The starting design is a 94-residue minibinder modelled against a SpoVT-AbrB domain-containing protein from a marine sediment metagenome.

Target: MRPQDPDDLNKIATGALRSMELSGYDYPIRKLRRSGDVCCVTLPLQVRGFLELRGGDWLTFGSTRWSGVVAFVKVTADQYECIAADGRKDFRKLARKVQGKKGGVRVSVPPAIREILSAKVGDFLMFGLGPRASMITIAAIKGGGDSAGSRRTG

Starting design: LLFFDPNFPKNRNSYIIVLMEFVEQVLEQVTQDLKNGKLTEEQANRIINALRKLARVIKALAGPEDEERVRRIKREIRELKELADYVFEERRKQ

The binder's N-terminal loop lies over target residues 60 to 66. Its first helix runs from target Trp66 past Met126 to Tyr25, and its second follows the target helix bearing Leu9, Ala16 and Met20. All structures and binding outcomes here are computed, and none has been checked by experiment. Each trial mutates the working design, the best so far, and is compared with it.

## Trial 1: Phe3His

Phe3His, in the N-terminal loop, leaves the ranking essentially unchanged and is not kept. Phenylalanine rests against target Thr60 to Gly62, Ala71 and Phe72, whereas histidine finds no lasting partner. That patch seems to contribute little here.

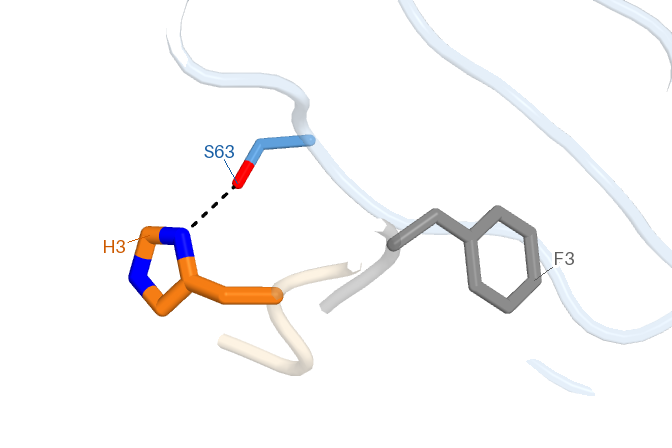
Phe3His near target Ser63, with the old binder overlaid on the new pose, the old side chain gray, the new one orange and target residues blue. Each close-up shows one of several predicted models, with close polar atoms joined by dashes; the text goes by what most predictions agree on, which may be fewer bonds.

## Trial 2: Ser14Gly/Gln25Asn

Ser14Gly/Gln25Asn, both in the first helix, gives a better predicted binder and becomes the working design. Glycine gives up serine's contact with target Trp66 and its hydrogen bond to the Ser67 backbone. Asparagine settles against target Leu129, which glutamine only grazes. The shorter amide may fit better, but neither mutation is tested alone.

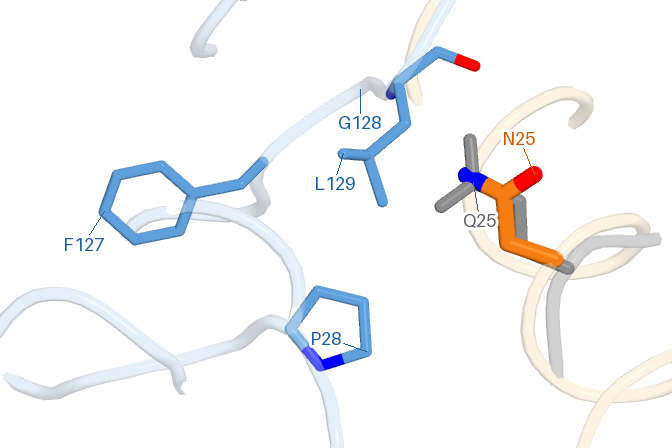
Gln25Asn beside target Pro28, Phe127, Gly128 and Leu129.

## Trial 3: Asp5Glu/Ala60Ser

Asp5Glu/Ala60Ser ranks worse and is dropped. In the N-terminal loop, glutamate merely brushes target Ser63 and Arg65, where aspartate has no stable contact. In the second helix, serine keeps alanine's contact with target Leu9 but loses Gln4. A hydroxyl may suit this leucine neighbor poorly.

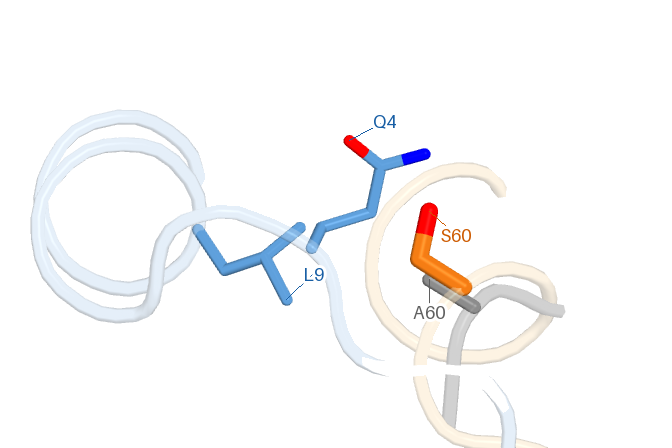
Ala60Ser with target Gln4 and Leu9.

## Trial 4: Phe4Ala/Ile47Phe

Phe4Ala/Ile47Phe is a much poorer predicted binder and is discarded. Alanine forfeits the loop phenylalanine's contacts with target Phe61, Gly62 and Met135. In the second helix, Phe47 adds target Met20 and Ser23 to isoleucine's partners, Tyr25 and Tyr27. Lost loop packing, crowding at 47, or both could be responsible.

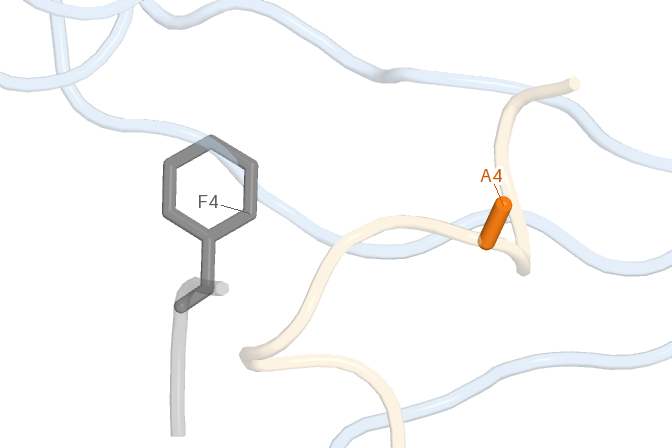
Phe4Ala, with the old binder overlaid on the new pose and no target residue near enough to draw.

## Trial 5: Ile47Thr

On its own, Ile47Thr ranks better and is carried forward. Isoleucine touches target Tyr25 and Tyr27; threonine stays against Tyr27 and hydrogen-bonds to it. A small polar side chain plausibly suits a tyrosine, which offers both a ring and a hydroxyl. Binder Asn25 also gains a hydrogen bond to the target Leu129 backbone.

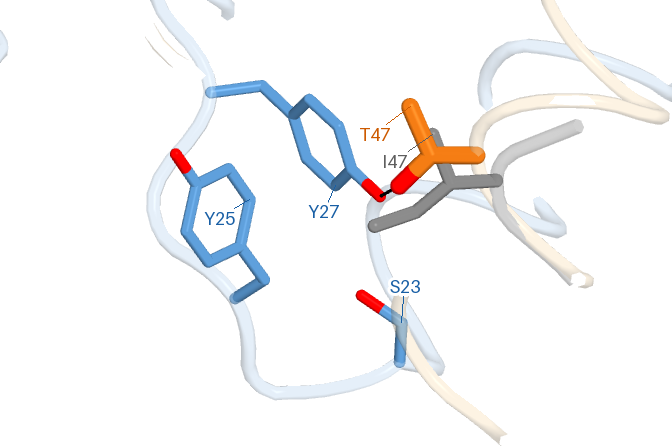
Ile47Thr among target Ser23, Tyr25 and Tyr27.

## Trial 6: Asp33Tyr

With Asp33Tyr, in the first helix, the design ranks far worse, so aspartate stays. The new ring still touches target Tyr25, but aspartate's hydrogen bond to it disappears, as does the bond from binder Arg46 to target Ser19. Ring contact appears a poor substitute for a compact acceptor.

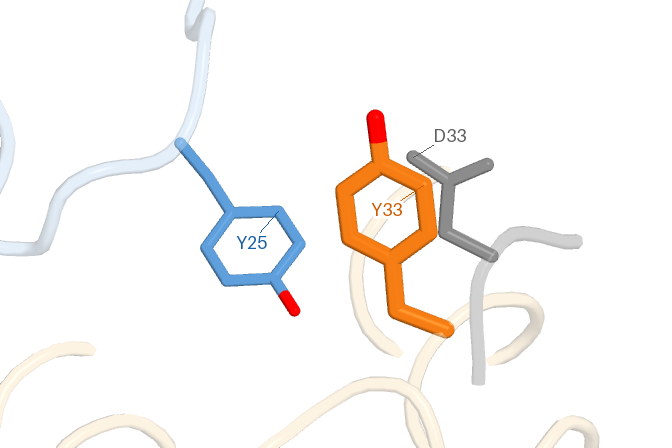
Asp33Tyr next to target Tyr25.

## Trial 7: Leu39Tyr

Leu39Tyr, in the loop between the helices, makes a much poorer predicted binder and is rejected. Tyrosine retains leucine's contact with target Tyr25 and adds a hydrogen bond to Tyr27. However, the binder moves, and its Val26, Gln43 and Arg46 each lose an interaction. Accommodating the ring probably costs more than the bond returns.

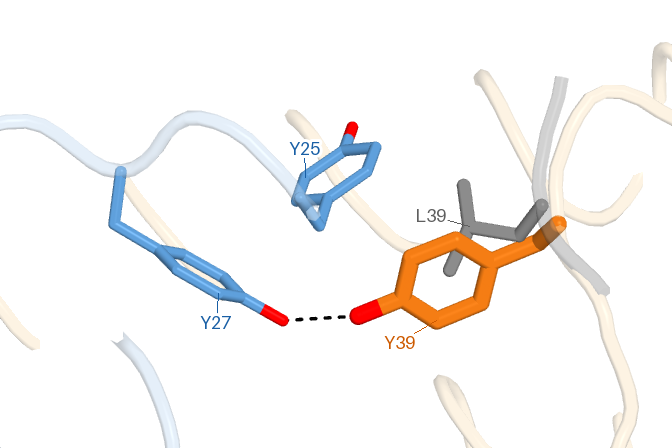
Leu39Tyr with target Tyr25 and Tyr27.

## Trial 8: Lys10Ser

Lys10Ser ranks about level and is not adopted. The loop lysine only skims target Arg65, and serine only skims Arg65 and Trp66. Removing a positive charge near an arginine could help in principle, but this encounter seems too glancing to matter.

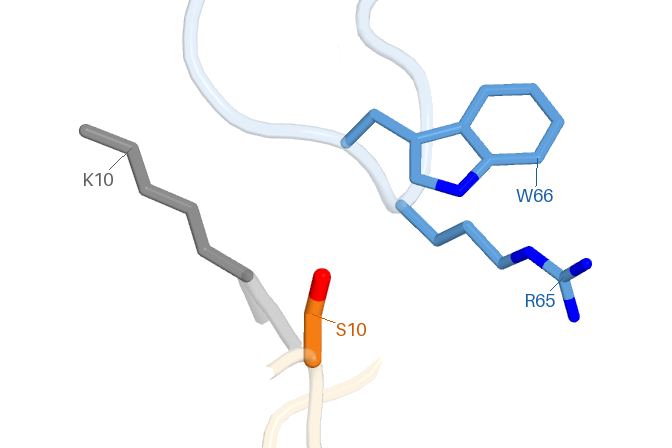
Lys10Ser near target Arg65 and Trp66, with the old binder overlaid on the new pose.

## Trial 9: Arg12Ile/Gln29His

Arg12Ile/Gln29His yields a poorer predicted binder and is set aside. Loop position 12 loses only a faint contact with target Trp66. In the first helix, Gln29 hydrogen-bonds to target Tyr25, Gln46 and the Asp26 backbone, while histidine simply leans on Gln46. Losing that network is the likelier cause.

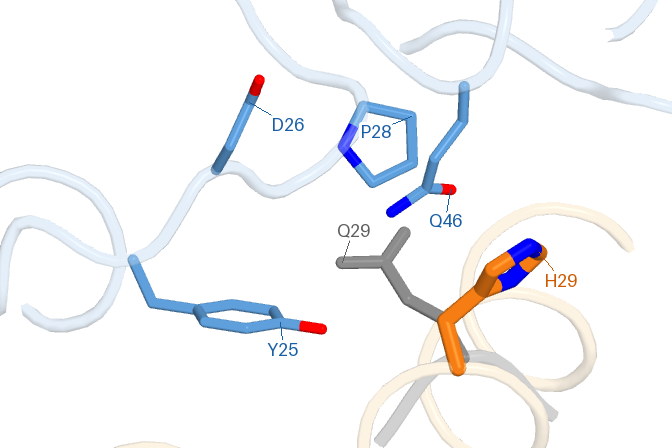
Gln29His among target Tyr25, Asp26, Pro28 and Gln46.

## Trial 10: Pro9Asp/Phe22Tyr

Pro9Asp/Phe22Tyr makes no clear difference to the ranking, and the working design stands. Loop position 9 remains at the fringe of target Arg65. In the first helix, tyrosine matches phenylalanine's contacts with target Leu17, Met20, Pro28, Ile29 and Met126, suggesting that this hydrophobic pocket accepts either ring.

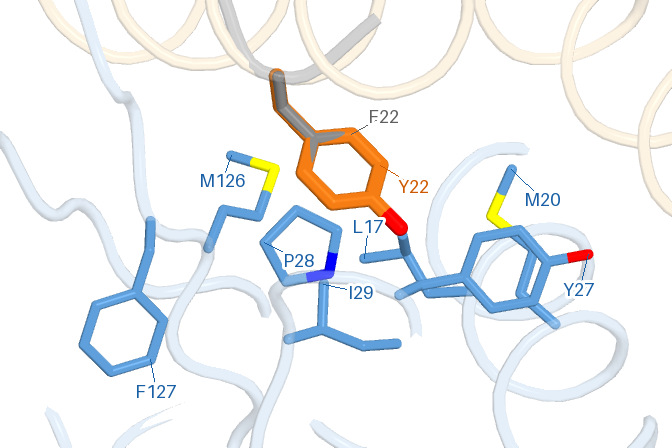
Phe22Tyr surrounded by target Leu17, Met20, Tyr27, Pro28, Ile29, Met126 and Phe127.

## Trial 11: Ile17Val/Glu21Arg

Ile17Val/Glu21Arg, in the first helix, ranks better, and both mutations are kept. Valine preserves isoleucine's contact with target Trp66. Arginine trades glutamate's hydrogen bond to target Thr137 for one to the Leu129 backbone, and extends beyond Gly128 to Gly130 and Pro131. Its reach may help, although the binder also repositions and the two effects cannot be separated.

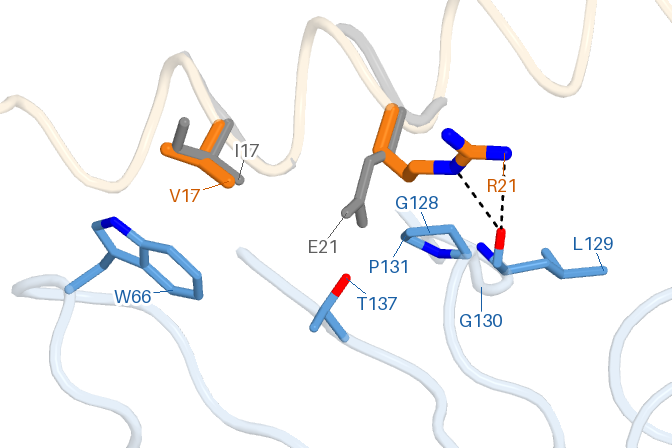
Glu21Arg and Ile17Val with target Trp66, Gly128 to Pro131, and Thr137.

## Trial 12: Asn25Tyr/Gln29Gly

A much poorer predicted binder results from Asn25Tyr/Gln29Gly, which is dropped. Tyrosine abandons asparagine's hydrogen bond to the target Leu129 backbone and lies against Pro28 and Gln46. Glycine erases glutamine's hydrogen bonds and may also weaken the first helix. Both changes remove polar anchors, so either could account for the fall.

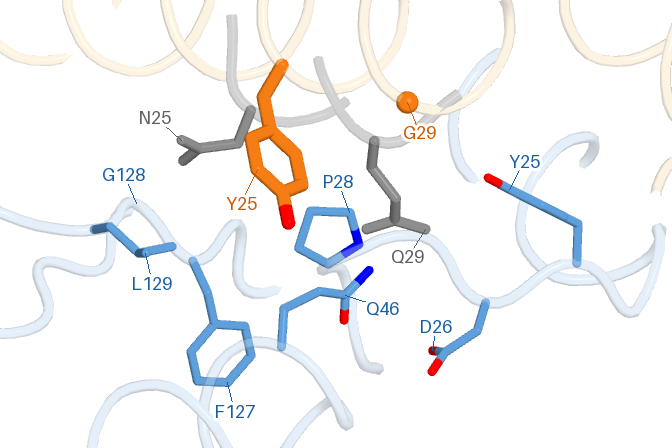
Asn25Tyr and Gln29Gly with target Tyr25, Asp26, Pro28, Gln46 and Phe127 to Leu129.

## Trial 13: Leu2Ile/Ala50Leu

Leu2Ile/Ala50Leu ranks worse and goes no further. Near the N-terminus, isoleucine loses leucine's contact with target Leu94. In the second helix, Leu50 adds target Ser19 to alanine's partners, Ala16 and Met20, but binder Gln43 and Arg46 lose hydrogen bonds nearby. The extra bulk may wedge the binder and target helices apart.

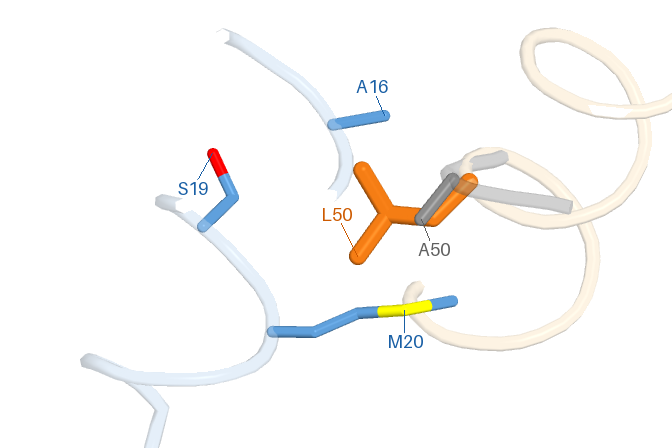
Ala50Leu facing target Ala16, Ser19 and Met20.

## Trial 14: Gln43Phe

Gln43Phe, in the second helix, is a poorer predicted binder and is not retained. Phenylalanine touches target Tyr27 as well as Tyr25 but cannot make glutamine's hydrogen bond to the Ser23 backbone. Binder Leu39 and Arg46 also lose interactions, suggesting that the ring unsettles its neighbors.

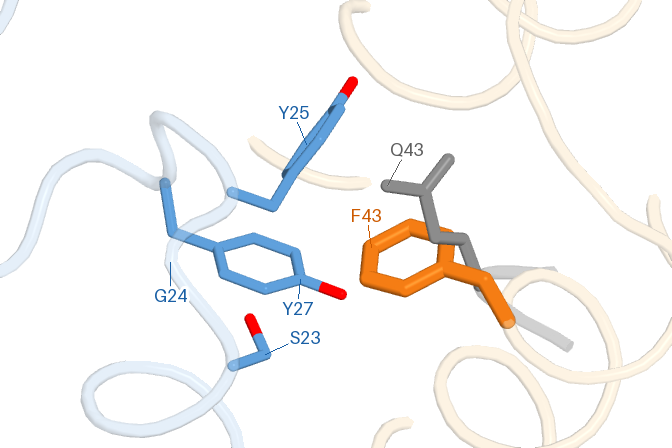
Gln43Phe beside target Ser23, Gly24, Tyr25 and Tyr27.

## Trial 15: Tyr15Lys

Tyr15Lys, early in the first helix, produces a better predicted binder and joins the working design. Tyrosine rests on target Ile141, while lysine hydrogen-bonds to the Ala140 backbone. A flexible donor probably suits this strand's available carbonyl. Binder Gln43 loses its bond to the target Ser23 backbone, so that bond appears dispensable.

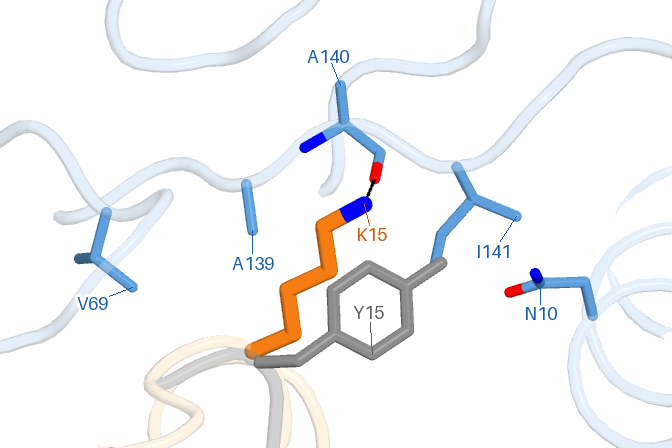
Tyr15Lys with target Asn10, Val69, Ala139, Ala140 and Ile141.

## Trial 16: Leu51Met/Leu54Gln

Leu51Met/Leu54Gln, in the second helix, ranks far worse and is discarded. Methionine touches target Met20 just as leucine does. Glutamine keeps leucine's contacts with target Ala13 and Ala16 and adds a hydrogen bond to the Ala13 backbone. The contacts alone do not explain the drop, though burying an amide against alanines may be costly.

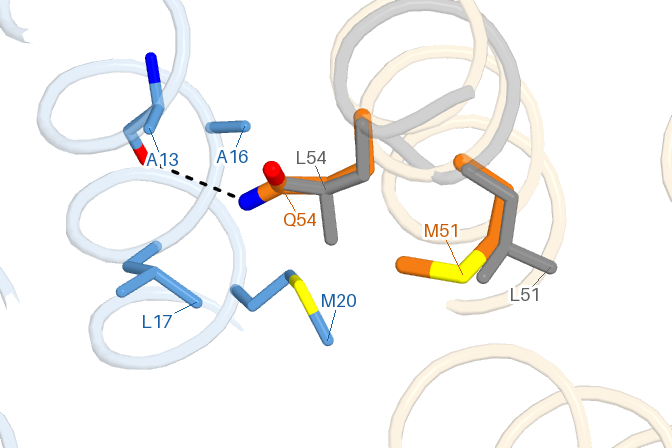
Leu54Gln and Leu51Met along target Ala13, Ala16, Leu17 and Met20.

## Trial 17: Arg21His/Leu54Met

The design ranks far worse with Arg21His/Leu54Met, and neither mutation is kept. Histidine hydrogen-bonds to the target Leu129 backbone but lacks arginine's reach to Gly130 and Pro131. Methionine adds target Leu17 to leucine's contacts. Since it is nonpolar, polarity cannot explain both results at 54; leucine's shape may matter, or the accompanying mutations may be responsible.

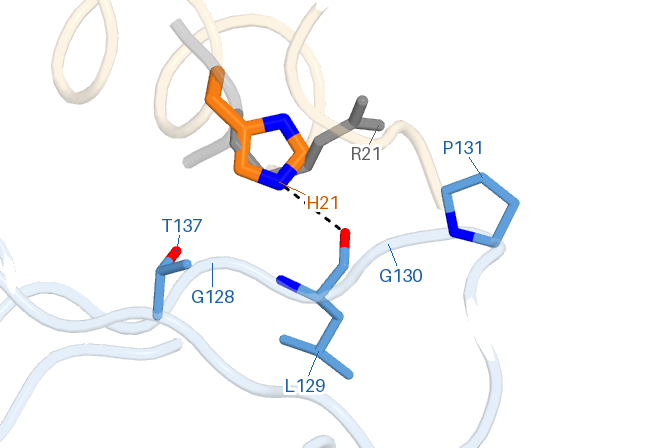
Arg21His with target Gly128 to Pro131 and Thr137.

## What the target wants

The best design overall comes from trial 15 and carries Ser14Gly/Tyr15Lys/Ile17Val/Glu21Arg/Gln25Asn/Ile47Thr. It ranks far better than the start, and its interface is predicted with confidence.

Final design: LLFFDPNFPKNRNGKIVVLMRFVENVLEQVTQDLKNGKLTEEQANRTINALRKLARVIKALAGPEDEERVRRIKREIRELKELADYVFEERRKQ

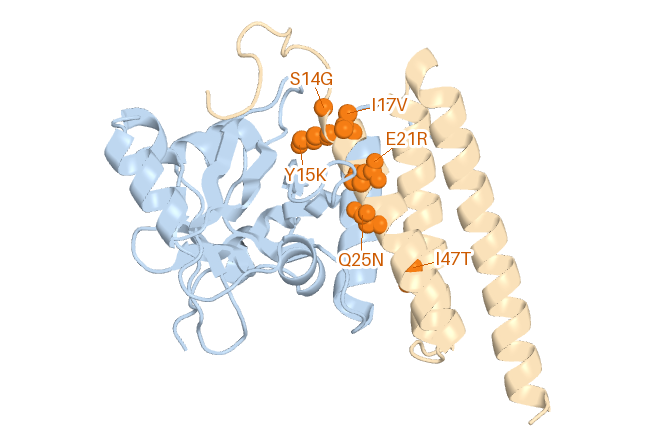
The whole final complex, with the target pale blue, the binder pale orange and side chains that differ from the start as orange spheres.

The predictions favor a hydrophobic center: binder Val18 and Leu19 against target Met126, an aromatic ring at 22, and Ala50, Leu51, Leu54 and Val57 along the target helix. Beside it, they favor polar side chains that reach target backbone, with Lys15 at Ala140 and Arg21 and Asn25 along the stretch around Leu129. Target Tyr25 and Tyr27 are best served by the hydrogen bonds of binder Gln29, Asp33 and Thr47, with Leu39 alongside. Support is most direct for Lys15, Asp33, Leu39, Gln43 and Thr47, whose positions are tested singly.

The predictions disfavor aromatic rings at binder positions 33, 39 and 43. Less certainly, they argue against bulk at 47 or 50 and against replacing Gln29 or Leu54, while loop positions 3, 9 and 10 appear tolerant. An added contact is a poor bargain in these models when it disturbs the interactions around it.